Engineer: The target is a GAF domain-containing protein from Neorhizobium. Its sequence: MMDKRLIERELLLSALDEDAVLSAAENLLEKTGADVNEVLAFACRLAEDGFLEFYKYADDQAPVVIGPEEILTEIRDEPYGVFLQQTDATAGRLAILSQDGDGPVSA

The starting antibody Fv, numbered sequentially along each chain: VH: QVQLQESGPGLVKPSQTLSLTCTVSGYSGLGRLDINWIRQHPGKGLEWIGYIDYDGITNYNPSLKSRVTISRDTSKNQFSLKLSSVTAADTAVYYCARFRERKAYWGQGTLVTVSS VL: DVVMTQSPLSLPVTLGQPASISCRSSQSLVRSSGRRFLEWFQQRPGQSPRLLIYGGSGRASGVPDRFSGSGSGTDFTLKISRVEAEDVGVYYCYQSLEFPYTFGQGTKLEIK

Predicted structure:
Amino acid sequence: MMDKRLIERELLLSALDEDAVLSAAENLLEKTGADVNEVLAFACRLAEDGFLEFYKYADDQAPVVIGPEEILTEIRDEPYGVFLQQTDATAGRLAILSQDGDGPVSA
Amino acid sequence: QVQLQESGPGLVKPSQTLSLTCTVSGYSGLGRLDINWIRQHPGKGLEWIGYIDYDGITNYNPSLKSRVTISRDTSKNQFSLKLSSVTAADTAVYYCARFRERKAYWGQGTLVTVSS
Amino acid sequence: DVVMTQSPLSLPVTLGQPASISCRSSQSLVRSSGRRFLEWFQQRPGQSPRLLIYGGSGRASGVPDRFSGSGSGTDFTLKISRVEAEDVGVYYCYQSLEFPYTFGQGTKLEIK
Repeated sequence: MMDKRLIERELLLSALDEDAVLSAAENLLEKTGADVNEVLAFACRLAEDGFLEFYKYADDQAPVVIGPEEILTEIRDEPYGVFLQQTDATAGRLAILSQDGDGPVSA
Repeated sequence: QVQLQESGPGLVKPSQTLSLTCTVSGYSGLGRLDINWIRQHPGKGLEWIGYIDYDGITNYNPSLKSRVTISRDTSKNQFSLKLSSVTAADTAVYYCARFRERKAYWGQGTLVTVSS
Repeated sequence: DVVMTQSPLSLPVTLGQPASISCRSSQSLVRSSGRRFLEWFQQRPGQSPRLLIYGGSGRASGVPDRFSGSGSGTDFTLKISRVEAEDVGVYYCYQSLEFPYTFGQGTKLEIK
């Protein structure tokens, strides 16, 4: 069973830290039991929606943004060489997720 | 830019407790700080002391485990190292450090001398 | 504890020439996933260490391409293709697979 709210929040936080996407997925497997391939697919959907991006380093150390359709091939070639990064939308999405679930105001 | 800075007394007497603080500035990761403590004896190599993760879970070098405590104050982005019952063998430069994939952040280091 | 053994411990090199540093671990630093838990740090005189290589072969942010890392299992190598004066310092390998995390003894690189 995949806790989508927790996984989304952790992936967006990993994008702020520029973690390797496979590392983030493996940590979420350990923390939540979520399947690594399902977490990677969720990260791809977040990228399609503009909430995070993927990048790698070329031989000349220049960062190269890569699309969601490329990450499985890139991970197969270099498993921890595909990194997450934030977009202009990442912080706003995190703020929304942190505010979800506020209970009724007691007063 | 994320920056780490160690602070604390530079001179500690034998049998006392060495106490250091690591202050983290420039961090925007919403409290996802994890910190290693590492020391370097004069003219020698690096020794890992322990770490504390962002969930507050600690792991210590077994050689120091009975004497070491690492803690954090999340309200101040500060981390604490305490090493009890020190001897001259604990004289070293002490570092705090944060490691994330292709990035590493080290403080400038602080020399602690244990002497009578 | 995982013992990390570096060779050589002292490395005098002529400017512009290559340098190579070996690190051997007492047990494999590679998880079944293929992930390697081996880093290389550089410490210039009077400075804090800095990360050069992560995961056995990845160059850290801002590290020139004359630095490269290779190896797997228990044997890892750091290479500098052409030594520059700024490369003087001590180089450490480090494992983060098994507690306690451990460093090699260090290799002091000097210009001869």

What is the site like?

Analyst: It is largely helical and acidic, with Glu18 and Asp19 in a loop and aromatic residues such as Tyr55 and Phe83 on strands. All structures here are computed, and each change's effect is inferred from a predicted score, not measured.

Engineer: What comes of VL arginine 35 to phenylalanine with VL arginine 59 to lysine?

Analyst: Arg35 rests against target Ser23 and Tyr80, while Arg59 grazes target Gln61. The pair is expected to reduce affinity. No reliable pose emerges, and neither replacement can be blamed alone.

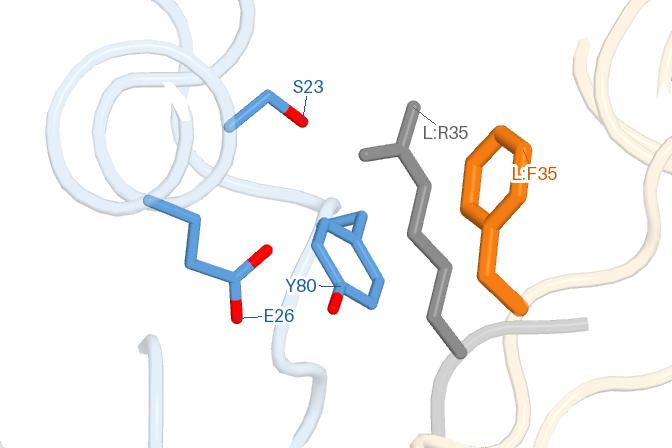
VL arginine 35 to phenylalanine, with the old side chain gray, the new one orange, and target Ser23, Glu26 and Tyr80 blue. Here and below, any dashes link polar atoms that lie close in one sampled model; the text follows the consensus of the predictions, so the two can differ.

Engineer: And VH arginine 100 to histidine?

Analyst: Arg100 forms salt bridges with target Asp17 and Asp19. This is a predicted loss, with an uncertain pose. Histidine is mostly neutral, so the charge may matter in this particular background.

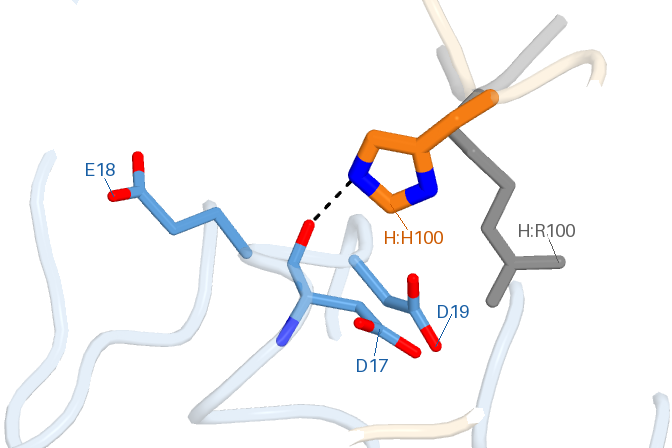
VH arginine 100 to histidine, beside target Asp17, Glu18 and Asp19.

Engineer: What about VH arginine 100 to asparagine with VH glutamate 101 to aspartate?

Analyst: Next to Arg100's salt bridges, Glu101 lies against target Asp19 and hydrogen-bonds to Ser23. The variant is far inferior by the score. There is no dependable structure to explain why.

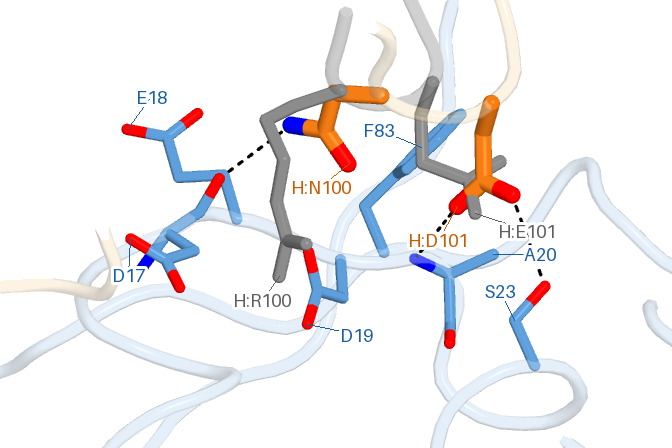
VH arginine 100 to asparagine and glutamate 101 to aspartate, near target Asp17, Asp19 and Ser23.

Engineer: How does VH aspartate 55 to glycine fare?

Analyst: Asp55 only brushes target Lys31. Predicted binding is about the same, so the starting design stays. Glycine makes no lasting contact, and VH Glu101 gains packing against target Ala20. There was probably little to lose.

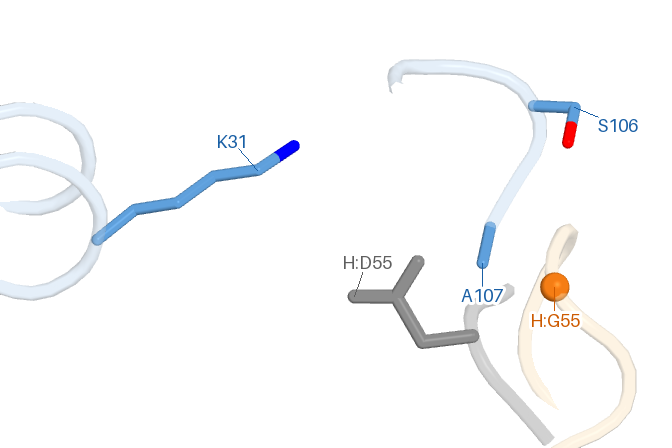
VH aspartate 55 to glycine, near target Lys31.

Engineer: And VH glutamate 101 to proline with VL arginine 35 to lysine?

Analyst: Both old residues touch target Ser23, with Glu101 also meeting Asp19 and Arg35 meeting Tyr80. The pair is predicted to diminish binding sharply. The pose is unresolved; proline might distort the loop, but its effect is not isolated.

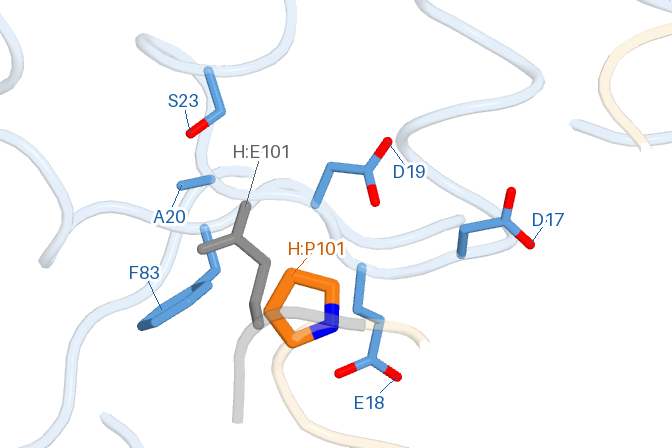
VH glutamate 101 to proline, near target Asp19, Ala20 and Ser23.

Engineer: What does VL serine 33 to tyrosine do?

Analyst: Ser33, in CDR-L1, scarcely reaches target Glu26 and Tyr80. The replacement is expected to enhance affinity, giving the best design so far. Tyrosine packs against target Glu26 and Leu29 and hydrogen-bonds to Glu30. Its longer reach probably outweighs the lost salt bridge between VH Lys103 and target Glu18.

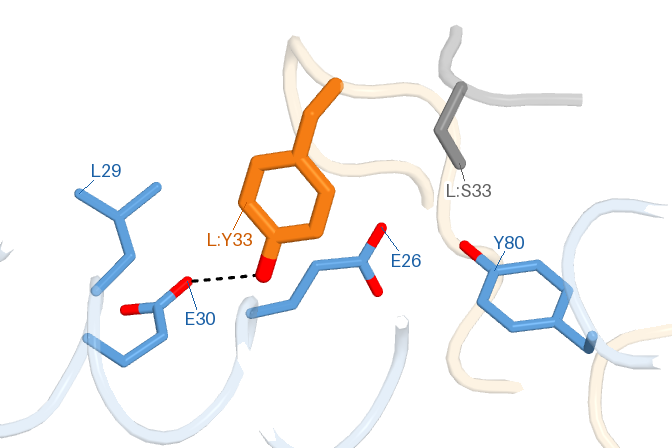
VL serine 33 to tyrosine, with target Glu26, Leu29, Glu30 and Tyr80.

Engineer: On that design, what about VH glutamate 101 to aspartate alone?

Analyst: Glu101 hydrogen-bonds to target Ser23 and the Ala20 backbone, close to the like charge of Asp19. Predicted affinity holds level, and glutamate stays. Although the pose shifts, aspartate keeps both bonds and the repulsion, which may explain the tie.

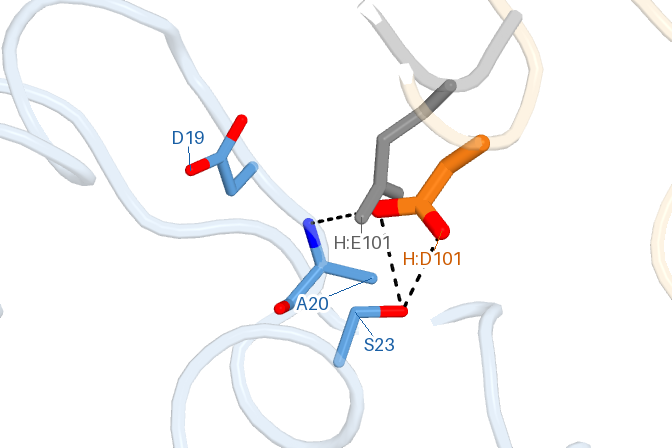
VH glutamate 101 to aspartate, beside target Asp19, Ala20 and Ser23.

Engineer: And VH arginine 100 to histidine with VL arginine 35 to tyrosine?

Analyst: Arg100 pairs with target Asp17 and Asp19, while Arg35 now engages target Glu26, Asn27 and Tyr80. The score hardly moves, and neither replacement is kept. In a shifted pose, histidine still touches both aspartates, but tyrosine finds no stable partner. New contacts from VH residues 101 to 103 may compensate.

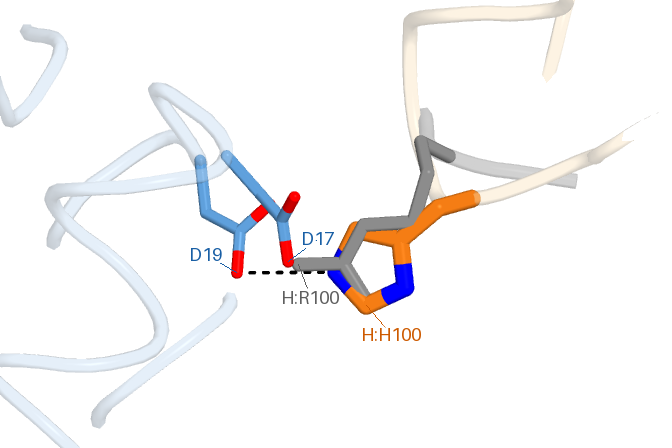
VH arginine 100 to histidine, with target Asp17 and Asp19.

Engineer: Suppose VL arginine 35 to tyrosine comes with VH aspartate 55 to serine?

Analyst: Arg35 has those same partners, and Asp55 in this design forms salt bridges with target Arg9 and Lys31. The variant is expected to be a weaker binder. Tyr35 meets target Tyr80, but serine holds nothing, and VL Tyr33 loses its bond to target Glu30. The lost charge pairs may contribute.

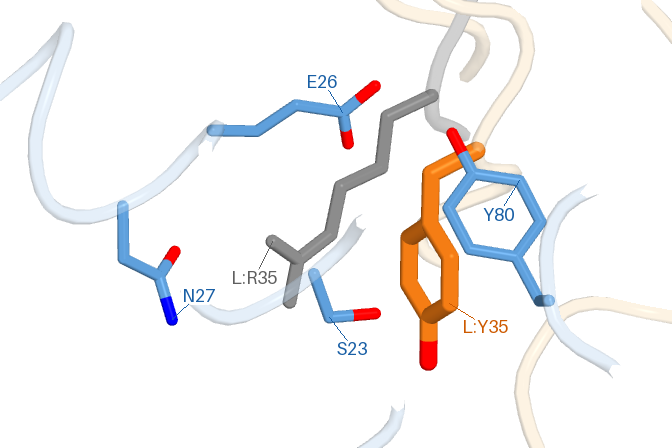
VL arginine 35 to tyrosine, near target Ser23, Glu26, Asn27 and Tyr80.

Engineer: What of VH tyrosine 54 to phenylalanine with VH aspartate 55 to glutamate?

Analyst: Tyr54 skims target Arg9, Glu10 and Leu13, beside Asp55's bridges. No real change in affinity is predicted, so the pair is dropped. The pose shifts and neither new residue keeps a contact, suggesting those bridges are dispensable when packing grows elsewhere.

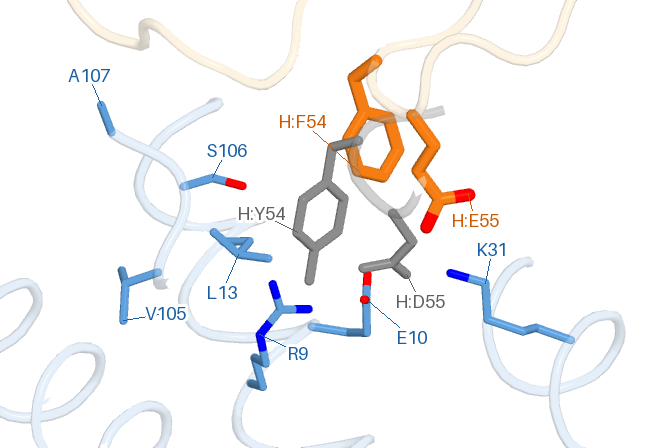
VH tyrosine 54 to phenylalanine and aspartate 55 to glutamate, near target Arg9, Glu10, Leu13 and Lys31.

Engineer: And VH isoleucine 57 to arginine with VL tyrosine 33 to aspartate?

Analyst: Ile57 just reaches target Ala107, while Tyr33 engages target Glu26, Leu29 and Glu30. The predicted loss is large, with no trustworthy pose. Aspartate facing glutamates could be repelled, though Arg57 may share the blame.

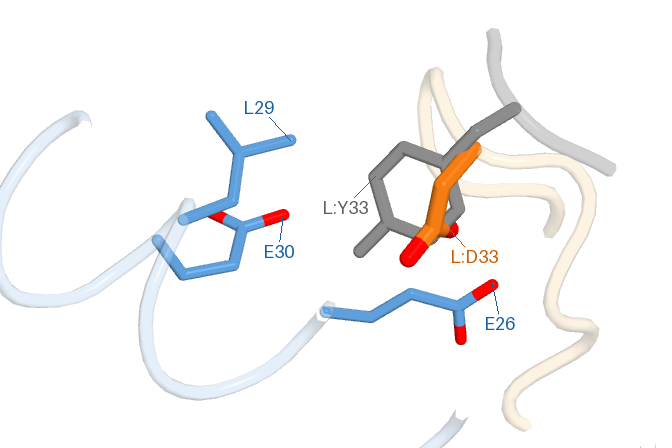
VL tyrosine 33 to aspartate, laid onto the earlier design's pose beside target Glu26, Leu29 and Glu30.

Engineer: How about VH leucine 30 to valine with VH arginine 100 to asparagine?

Analyst: Leu30 lightly touches target Leu13, Leu16, Ala91 and Leu94, and Arg100 bridges target Asp17 and Asp19. The pair is predicted to boost binding greatly, and both are carried forward. Valine settles against target Leu16, and asparagine hydrogen-bonds to Asp17. VH Arg102 and Lys103 gain bonds to target Glu18. Smaller side chains may let the loops seat better, but neither replacement earns sole credit.

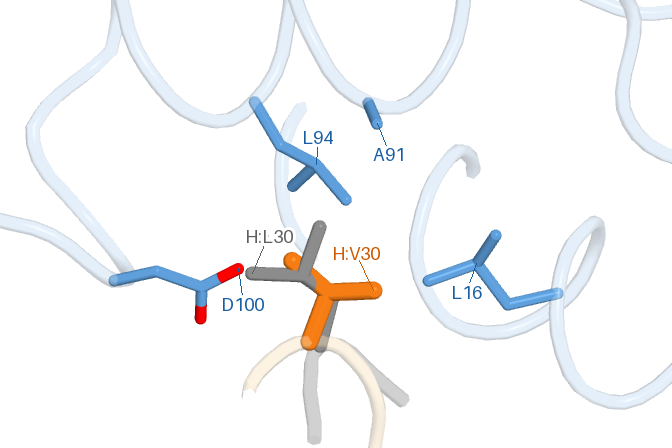
VH leucine 30 to valine, near target Leu16, Ala91 and Leu94.

Engineer: What follows from VH glycine 29 to tyrosine with VH arginine 102 to tyrosine?

Analyst: Gly29 has no regular partner. Arg102 hydrogen-bonds to target Tyr55 and the Glu18 backbone and leans on Phe83. This variant is expected to be a much weaker binder. Its pose is uncertain, but losing arginine's bonds is a plausible cause.

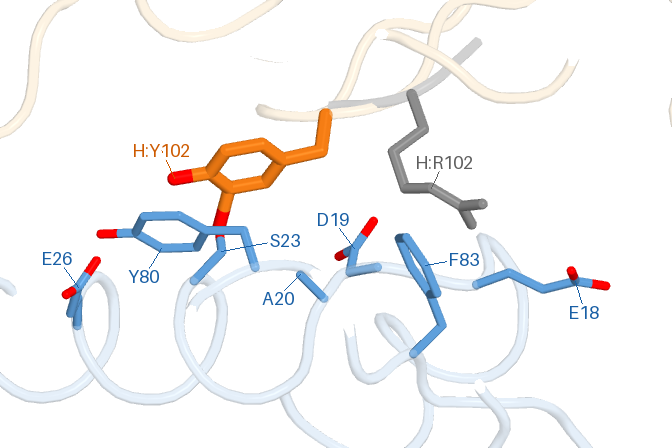
VH arginine 102 to tyrosine, near target Glu18, Asp19 and Phe83.

Engineer: And VH arginine 102 to serine alone?

Analyst: The same contacts with target Glu18, Tyr55 and Phe83 are involved. The replacement is expected to reduce affinity severely. Serine still touches Phe83, but both hydrogen bonds vanish and the pose shifts. Arginine's length and hydrogen-bond donors therefore appear important.

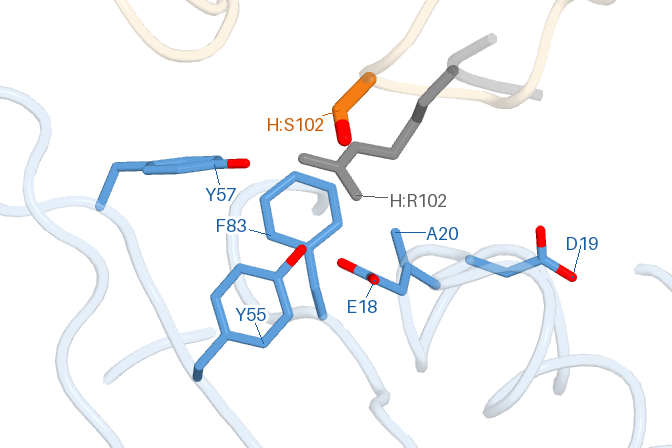
VH arginine 102 to serine, with target Glu18, Tyr55 and Phe83.

Engineer: What about VH tyrosine 54 to aspartate with VH asparagine 100 to proline?

Analyst: Tyr54 now hydrogen-bonds to target Glu10 and Lys31 and lies against Leu13; Asn100 bonds to target Asp17. This is a predicted gain and becomes the best design so far. Aspartate forms a salt bridge with target Arg9, proline rests on Asp17, and VH Val30 moves from target Leu16 to Ala91, Leu94 and Ala95. Charge pairing, a stiffer loop or both could be responsible.

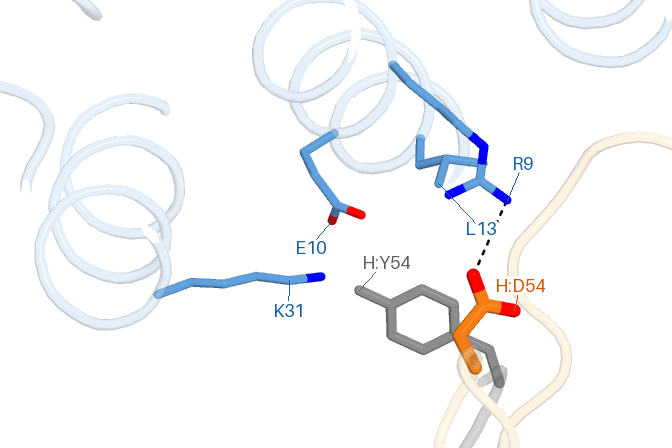
VH tyrosine 54 to aspartate, with target Arg9, Glu10, Leu13 and Lys31.

Engineer: And VL arginine 59 to tyrosine?

Analyst: Arg59 only grazes target Gln61. Predicted binding is essentially unchanged, and arginine stays. Tyrosine makes no persistent contact, so the position seems peripheral.

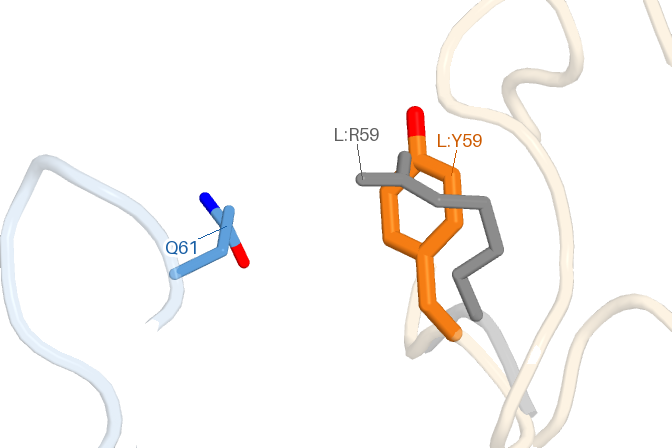
VL arginine 59 to tyrosine, near target Gln61.

Engineer: Which design is best overall?

Analyst: The one with VH Val30, Asp54 and Pro100 and VL Tyr33. It is far superior to the start by the score, and its interface is confidently predicted. Its sequence: VH: QVQLQESGPGLVKPSQTLSLTCTVSGYSGVGRLDINWIRQHPGKGLEWIGYIDDDGITNYNPSLKSRVTISRDTSKNQFSLKLSSVTAADTAVYYCARFPERKAYWGQGTLVTVSS VL: DVVMTQSPLSLPVTLGQPASISCRSSQSLVRSYGRRFLEWFQQRPGQSPRLLIYGGSGRASGVPDRFSGSGSGTDFTLKISRVEAEDVGVYYCYQSLEFPYTFGQGTKLEIK

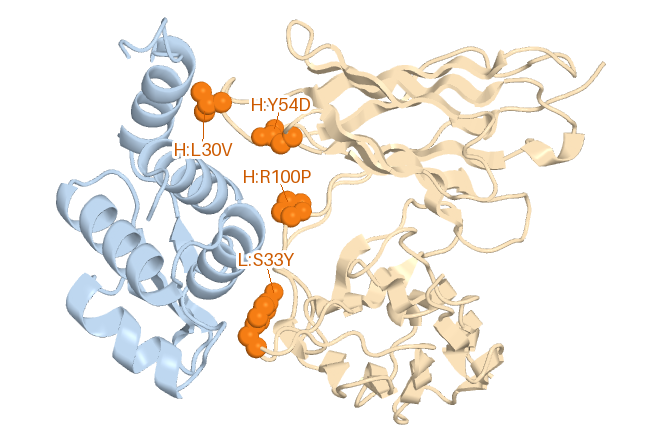
The final complex, with the target pale blue, the binder pale orange and side chains that differ from the start as orange spheres.

Engineer: So what does this target want from a binder?

Analyst: The predictions favor positive side chains facing its acids: VH Arg32 at target Glu10, Asp17 and Asp19, VH Arg98 at Asp17, VH Lys103 at Glu18, and VL Arg31 at Glu30. Those rest on modelled contacts alone. The clearest isolated evidence supports arginine at VH 102, spanning target Glu18, Tyr55 and Phe83, and tyrosine at VL 33, against target Glu26.

The favored design also has acids at VH 54 and 55 for target Arg9 and Lys31, a compact hydrophobic residue at VH 30, and a hydrogen-bond acceptor at VH 101 for target Ser23. VH 100 depends on its surroundings, with asparagine and proline each part of a gain in combination.

The predictions argue against replacing VH Arg102 and, less certainly because the replacements are paired, against an acid at VL 33, proline at VH 101 or giving up VL Arg35.